# Single-residue edits to an antibody Fv against a UPF0033 domain-containing protein

The starting design is a 228-residue antibody Fv modelled against a UPF0033 domain-containing protein from Nitrosomonadales. All structures and binding outcomes here are computed, and none is measured.

Target, possibly one domain of the protein: MEIMYQAQLNLGDVDSPVPMIRTKETLDLLSVSDVLRVTVARESAVQNIKTLVSNNPFELLSLSKEDNQYVLLIKKL

Starting design: VH: EVQLVESGGGLVQPGGSLRLSCAASGYTISDYASNWVRQAPGKGLEWVGMILASFGLLRYNQKFKDRFTISVDKSKNTLYLQMNSLRAEDTAVYYCARSEFPGLSSVFAYWGQGTLVTVSS VL: DIQMTQSPSSLSASVGDRVTITCRASKTIVNKVAWYQQKPGKAPKLLIYSTSNLQSGVPSRFSGSGSGTDFTLTISSLQPEDFATYYCQQENSSPYTFGQGTKVEIK

Computed backbone of the complex, before any changes:
């Protein structure tokens, strides 16, 4: 059973801090309760995004790995 | 000169599929948010979704999320709307629209002429 | 979703009249409303963005204002070429939504 999302942000292997910044900017444009699907290539980007989530009204719903990329589902609170 | 030209509209049966194109010129399509907006005959405007390719961002009106797909081919400087499982209520003129400013922008400053999609038996 | 409700749905006015169109948002919006003009058979044309900023090339008789949930488009002296349908649009959050339109008829 897959979590529904309203936006997707495909970042690939971009350098810090771009994944975190773009994730924040995108979530700021979404409505409360919207889910953003973010894909990144690096564990360091995952950690930076997890920190972003913990410091903002966002919730990490899932973290998984697909085809050599990490996938985060993040809900705007 | 910024120009947007839609094509690919036409008559299609319910349940069918259609791919719309929007050829952009006068700018690099991936630098600006590209939007699809539709207007049913005699009705108002409805935002379908957007892509900002340089950002890696796709956003959809939830109404269309399971049937419509937006993409860009950077080499052709062209925006696409793939429409599947079409219904009579999808009958509309479809416009592509570019944001006013590069990056994240939600203001539709440049519009194509529109392409008509008719979904009918 | 933020709903945008325009009033009136249509109006008739004479050349030279001051015309005001209102748009009410279902949630508070901070300086994030755009206004468009659409003539029959044509694509919409951006007039105003961010509530009050006049788009380049738009005559100065057009102005926008508002805050919170209530926003207005004003035409200070209606001209014959202003016959059109006008739409507000919220720029605040997706899905970006439009009002249902206001048709302005001259005469």
């Amino acid at each position: 059973m897959e979590i529904m999302y309203q936006a997707q942000l495909n970042l690939g292997d971009v350098d810090s801090p771009v994944p975190m910044i773009r994730t924040k900017e995108t979530l700021d444009l979404l409505s409360v309760s919207d889910v953003l699907r973010v894909t990144v290539a690096r564990e360091s980007a995952v950690q930076n995004i997890k920190t972003l989530v913990s410091n903002n009204p966002f919730e990490l719903l899932s973290l998984s790995k697909e085809d050599n990329q990490y996938v985060l589902l993040i809900k705007k609170l | 000169e910024v120009q947007l030209v839609e094509s690919g509209g036409g008559l299609v049966q319910p349940g069918g599929s259609l791919r719309l194109s929007c050829a952009a010129s006068g700018y690099t399509i991936s630098d600006y948010a590209s939007n699809w907006v539709r207007q049913a005959p005699g009705k108002g405007l409805e935002w379908v979704g957007m892509i900002l390719a340089s950002f890696g961002l796709l956003r959809y009106n939830q109404k269309f999320k399971d049937r419509f797909t937006i993409s860009v081919d950077k080499s052709k400087n062209t925006l696409y709307l793939q429409m599947n499982s079409l219904r009579a209520e999808d009958t509309a003129v479809y416009y592509c629209a570019r944001s006013e400013f590069p990056g994240l922008s939600s203001v539709f400053a440049y519009w194509g002429q529109g392409t008509l999609v008719t979904v009918s038996s | 979703d933020i709903q945008m409700t325009q009033s009136p749905s249509s109006l008739s006015a004479s050349v030279g009249d001051r015309v005001t169109i209102t748009c009410r948002a279902s949630k508070t919006i901070v300086n994030k409303v755009a206004w468009y003009q659409q003539k029959p058979g044509k694509a919409p044309k951006l007039l105003i963005y961010s509530t009050s900023n006049l788009q380049s090339g738009v005559p100065s008789r057009f102005s926008g204002s508002g805050s919170g949930t209530d926003f207005t488009l004003t035409i200070s002296s209606l001209q014959p070429e202003d016959f059109a349908t006008y739409y507000c649009q919220q720029e605040n959050s997706s899905p970006y939504t439009f009002g249902q339109g206001t048709k302005v008829e001259i005469k």

Numbering is sequential along each chain, and residues without a VH or VL label belong to the target. CDR-H2 supplies most of the interface, running along the target strand from A7 to N10 and reaching the helix that carries R22, E25 and T26. VH L104 in CDR-H3 rests on the same helix, and framework residue VH Q62 meets Q6. Each design is compared with the parent sequence, the best obtained up to that point.

## 1. VH P102I

VH P102, in CDR-H3, has no stable contact with the target. The predicted effect of P102I on binding is unfavorable, and the parent sequence is kept. The variant cannot be placed with confidence. Contacts do not explain the loss, although proline's restricted backbone may help shape the loop.

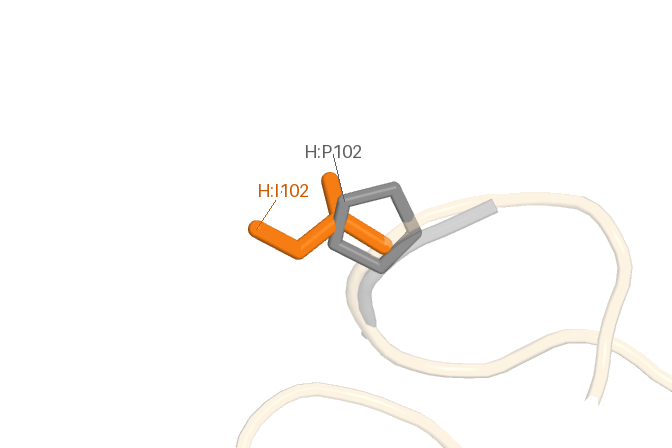
VH P102I overlaid on the parent pose, with the old side chain gray, the new one orange and no target residue (blue in other close-ups) near enough to draw. Only one of the repeated predictions is pictured each time, with dashes for its possible hydrogen bonds; the text goes by what most predictions agree on, which may be fewer bonds.

## 2. VH F55E

VH F55, in CDR-H2, lies against R22 and E25 on the target helix. In a word, the prediction for F55E is worse, and the edit is dropped. No reliable pose emerges. Glutamate could in principle pair with R22, but it removes a broad aromatic surface and may be repelled by E25.

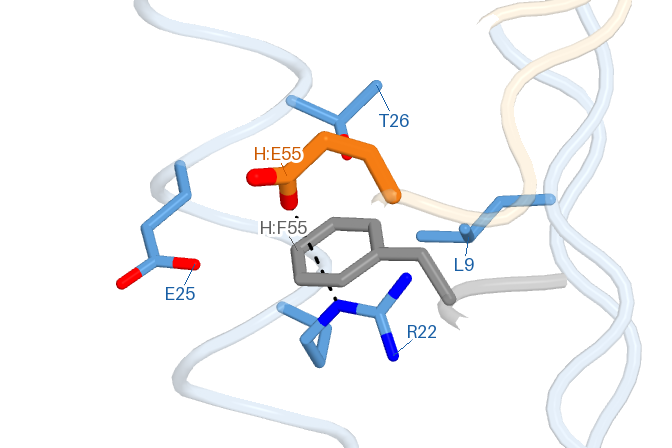
VH F55E with target L9, R22, E25 and T26.

## 3. VH L57E

VH L57, in CDR-H2, contacts L9 on the strand and T26 on the helix. The L57E variant shows poorer predicted binding and is discarded. Its placement is uncertain, but burying a carboxylate against the nonpolar L9 would plausibly cost hydration with little in return.

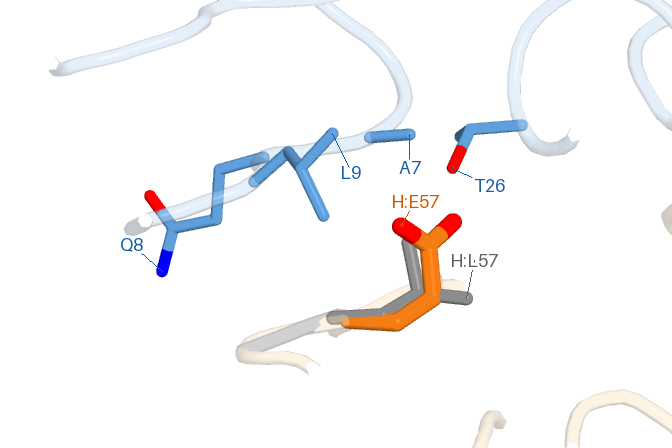
VH L57E overlaid on the parent pose, with target A7, Q8, L9 and T26.

## 4. VL S93N

VL S93, in CDR-L3, only grazes target L29 and S31. S93N has essentially no predicted effect on binding and is not retained. The asparagine hydrogen-bonds to the backbone of L29 and L30, while VH F55 loses contact with E25. The new bonds may simply replace bonds to water, or be offset by the lost packing.

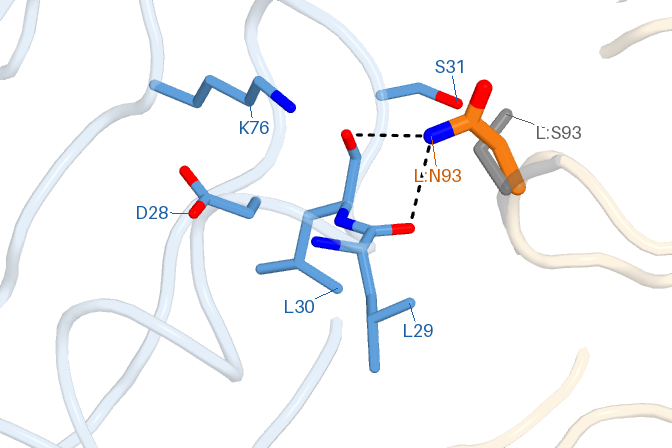
VL S93N with target D28, L29, L30, S31 and K76.

## 5. VH L58N

VH L58, in CDR-H2, forms a backbone-to-backbone hydrogen bond with Q8 and also rests against it. The computed verdict on L58N is neutral, so the parent sequence stands. The pose is too uncertain to assign contacts. Asparagine can make the same main-chain bond, which may explain the tolerance.

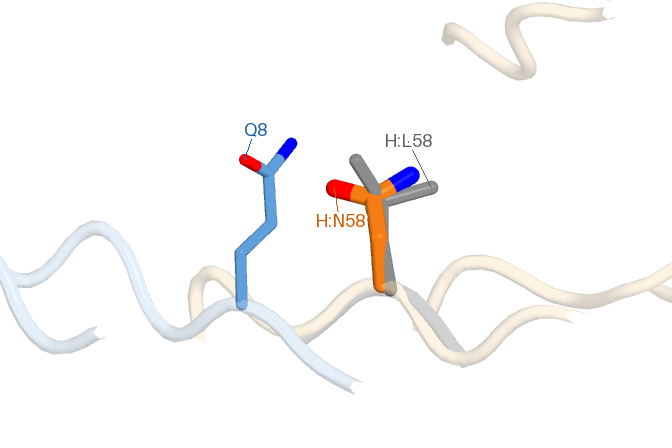
VH L58N with target Q8.

## 6. VH L58S

Serine places a small hydroxyl side chain where VH L58 meets Q8. The L58S variant shows about the same predicted binding and is not carried forward. Although its pose is also unresolved, the result suggests that the bulk of leucine contributes little here.

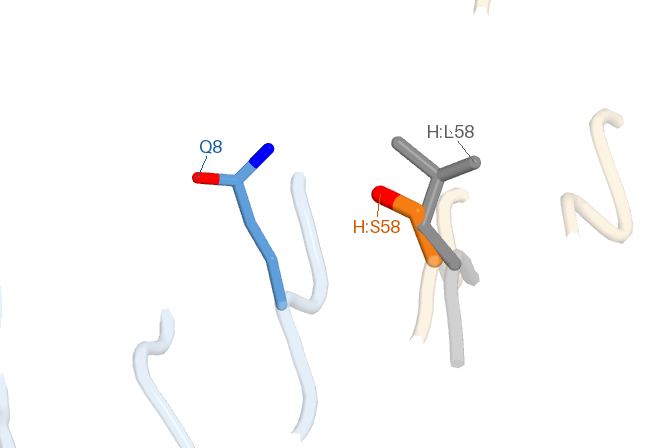
VH L58S with target Q8.

## 7. VH L57Y

Tyrosine brings a hydroxyl-bearing ring to the VH L57 site against L9 and T26. The modelled effect of L57Y on binding is unfavorable, and leucine stays. Without a dependable pose the cause is open: the side chain may fit poorly, or its hydroxyl may be buried without a partner.

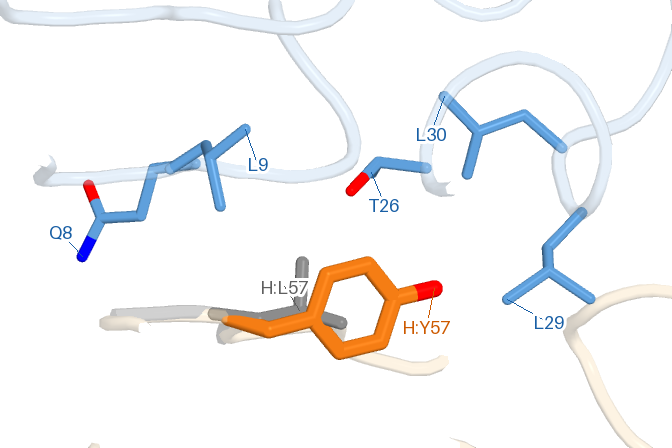
VH L57Y overlaid on the parent pose, with target Q8, L9, T26, L29 and L30.

## 8. VH L58R

Arginine puts a long, positively charged side chain in place of VH L58, beside Q8. The prediction for L58R comes out worse, and the edit is set aside. No pose is well supported. Since asparagine and serine are tolerated, length or charge is a likelier cause than the loss of leucine.

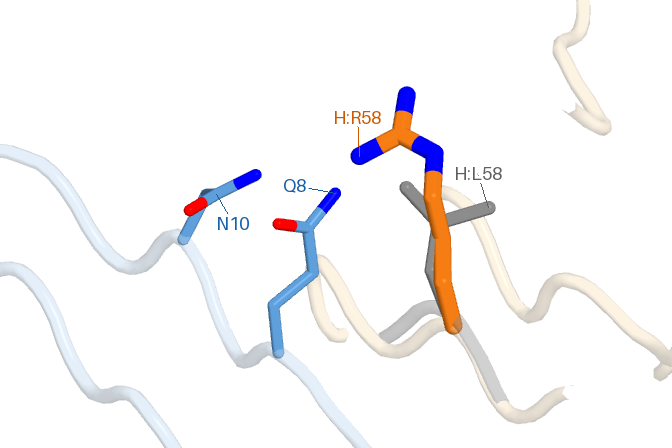
VH L58R overlaid on the parent pose, with target Q8 and N10.

## 9. VH L57T

Threonine is shorter and more polar than VH L57, which spans L9 and T26. The L57T variant shows weaker predicted binding, leaving the parent sequence in place. Its contacts cannot be assigned. All three substitutions so far at this position add a polar group, suggesting a preference for pure hydrocarbon.

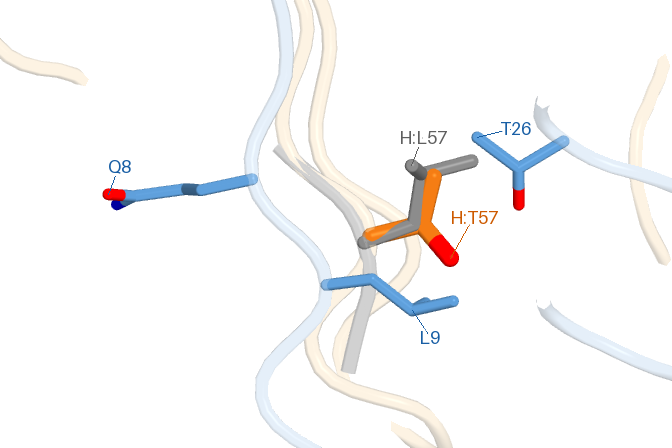
VH L57T overlaid on the parent pose, with target Q8, L9 and T26.

## 10. VH G56D

VH G56, in CDR-H2, shares a main-chain hydrogen bond with N10. The expected effect of G56D on binding is unfavorable, and glycine is kept. The model gives no trustworthy placement. Glycine adopts backbone angles that are costly for other residues, and the loop may rely on this to meet the strand.

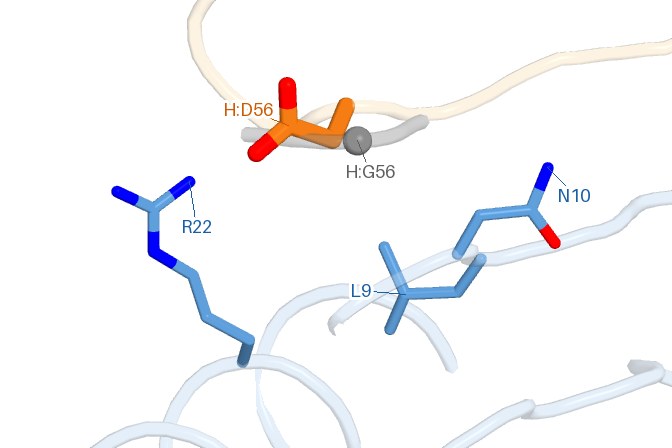
VH G56D with target L9, N10 and R22.

## 11. VH R59H

VH R59, in CDR-H2, lies against A7. In a word, the prediction for R59H is better, and this design becomes the parent sequence. Histidine keeps the A7 contact and adds L30, while VH Y60 gains a main-chain hydrogen bond with Q6. A compact, largely uncharged ring probably suits this nonpolar patch better than arginine and may let the backbones pair further.

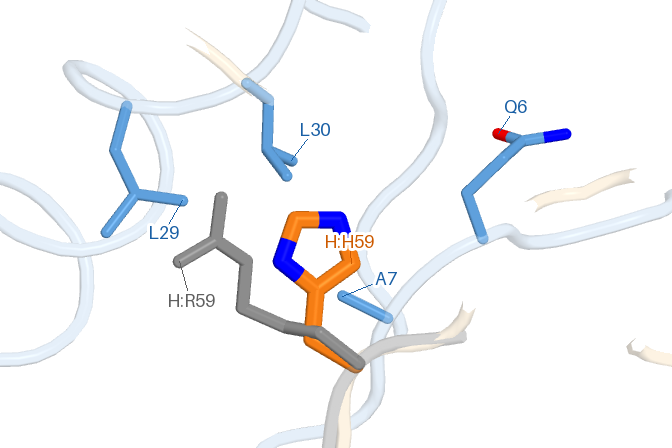
VH R59H with target Q6, A7, L29 and L30.

## 12. VL S93A

In the new parent sequence, VL S93 lightly brushes L29, L30 and S31. The S93A variant shows effectively unchanged predicted binding, and serine remains. Alanine makes the same glancing contacts. Together with S93N, this suggests a peripheral position where hydrogen bonding matters little.

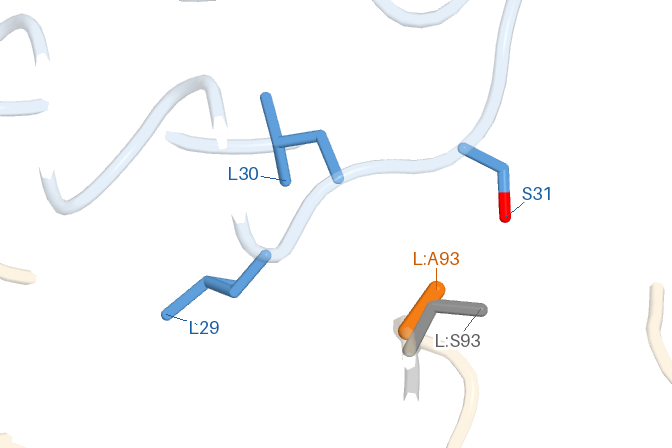
VL S93A with target L29, L30 and S31.

## 13. VH F55W

VH F55 now contacts only R22. The predicted effect of F55W on binding is strongly favorable, and the edit joins VH R59H in the parent sequence. Tryptophan touches L9, R22 and E25. Elsewhere, framework residue VH K65 gains a hydrogen bond to the Y5 backbone, and the VH Y60 bond with Q6 disappears. The larger ring system probably helps by bridging strand and helix, covering both L9 and the long R22 side chain.

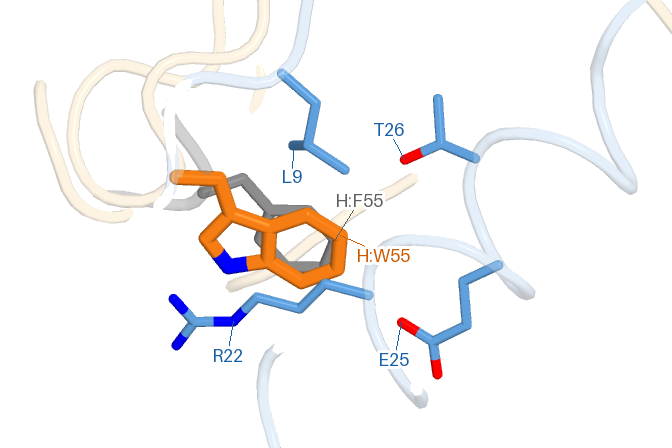
VH F55W with target L9, R22, E25 and T26.

## 14. VH L57F

At this stage VH L57 contacts L9 alone. The computed verdict on L57F is better, and it is added to the parent sequence. Phenylalanine reaches both L9 and T26. VH W55 gains a main-chain hydrogen bond with N10, and VH H59 now rests on Q6 and bonds to its backbone. VH W55 and VH L104 both lose contact with E25, and a bond from the VL S94 backbone to S31 is lost.

A larger nonpolar side chain appears to fill the space between strand and helix more fully. The contrast with L57Y points to the tyrosine hydroxyl as a liability, although the two edits are made in different parent sequences.

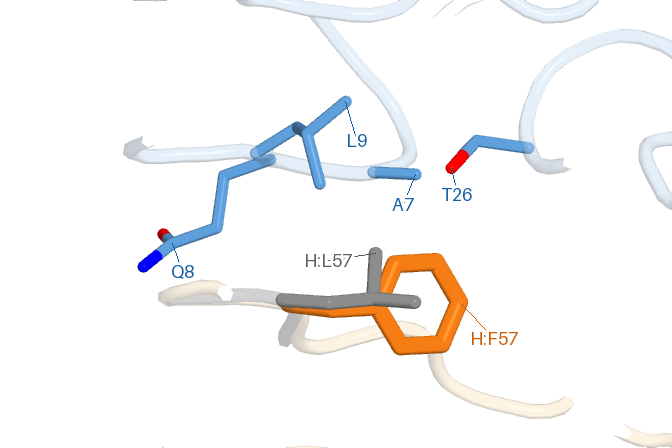
VH L57F with target A7, Q8, L9 and T26.

## 15. VH L104F

VH L104, in CDR-H3, sits against T26 and L29 on the helix. The L104F variant shows much poorer predicted binding and is discarded. Phenylalanine keeps only L29. VH W55 loses its L9 contact and N10 bond, and VH H59 no longer rests on Q6. New contacts of VH W55 with E25 and VH K65 with Y5 do not compensate. The rigid ring may fit the helix poorly and disturb the seating of CDR-H2.

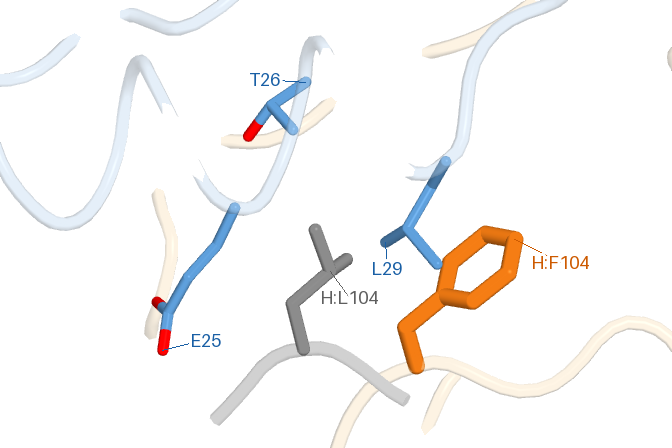
VH L104F with target E25, T26 and L29.

## 16. VH G56Q

Glutamine adds a long polar side chain at VH G56, whose backbone bonds to N10. The modelled effect of G56Q on binding is strongly unfavorable, and glycine stays. The main-chain bond survives, glutamine rests against N10, and the VL S94 backbone regains its bond to S31. These contacts do not account for the loss. As with G56D, backbone strain is a possible cause.

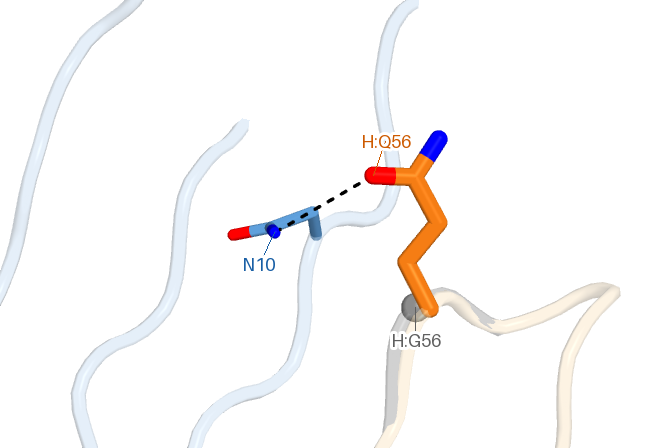
VH G56Q with target N10.

## Final design

The best design is design 14, carrying VH F55W+L57F+R59H. Its predicted binding is far better than that of the starting design, and its interface is modelled with confidence.

Final sequence: VH: EVQLVESGGGLVQPGGSLRLSCAASGYTISDYASNWVRQAPGKGLEWVGMILASWGFLHYNQKFKDRFTISVDKSKNTLYLQMNSLRAEDTAVYYCARSEFPGLSSVFAYWGQGTLVTVSS VL: DIQMTQSPSSLSASVGDRVTITCRASKTIVNKVAWYQQKPGKAPKLLIYSTSNLQSGVPSRFSGSGSGTDFTLTISSLQPEDFATYYCQQENSSPYTFGQGTKVEIK

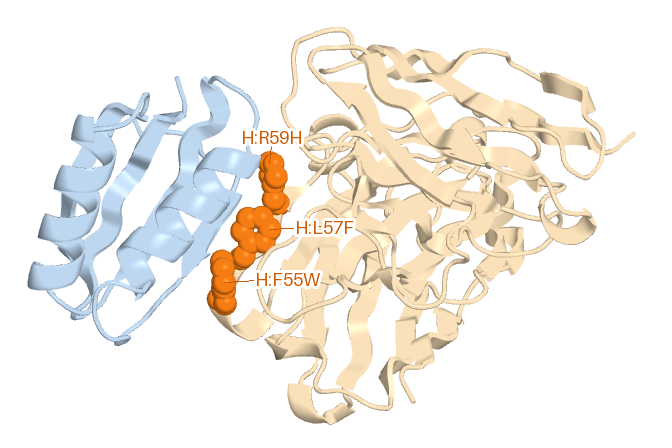
The final complex, with the target pale blue, the binder pale orange and side chains that differ from the start as orange spheres.

## What the predictions favor

The predictions favor a CDR-H2 that pairs with the target strand through its backbone, with VH W55 and VH G56 bonding to N10 and VH L58 to Q8. Its side chains should cover the adjoining, largely nonpolar surface: a large aromatic at VH 55 over L9 and R22, phenylalanine at VH 57 against L9 and T26, and histidine at VH 59 against Q6, A7 and L30. Leucine at VH 104 suits T26 and L29. Around this core, VH Q62 and VH K65 meet Q6 and Y5, while VL S94 and VL Y96 bond to the L29 backbone.

The models disfavor glutamate at VH 55, polar groups at VH 57, arginine at VH 58 and phenylalanine at VH 104. VH G56 and VH P102 are best preserved, possibly for loop shape. Small polar residues are tolerated at VH 58, as are asparagine and alanine at VL 93, but none brings a predicted gain.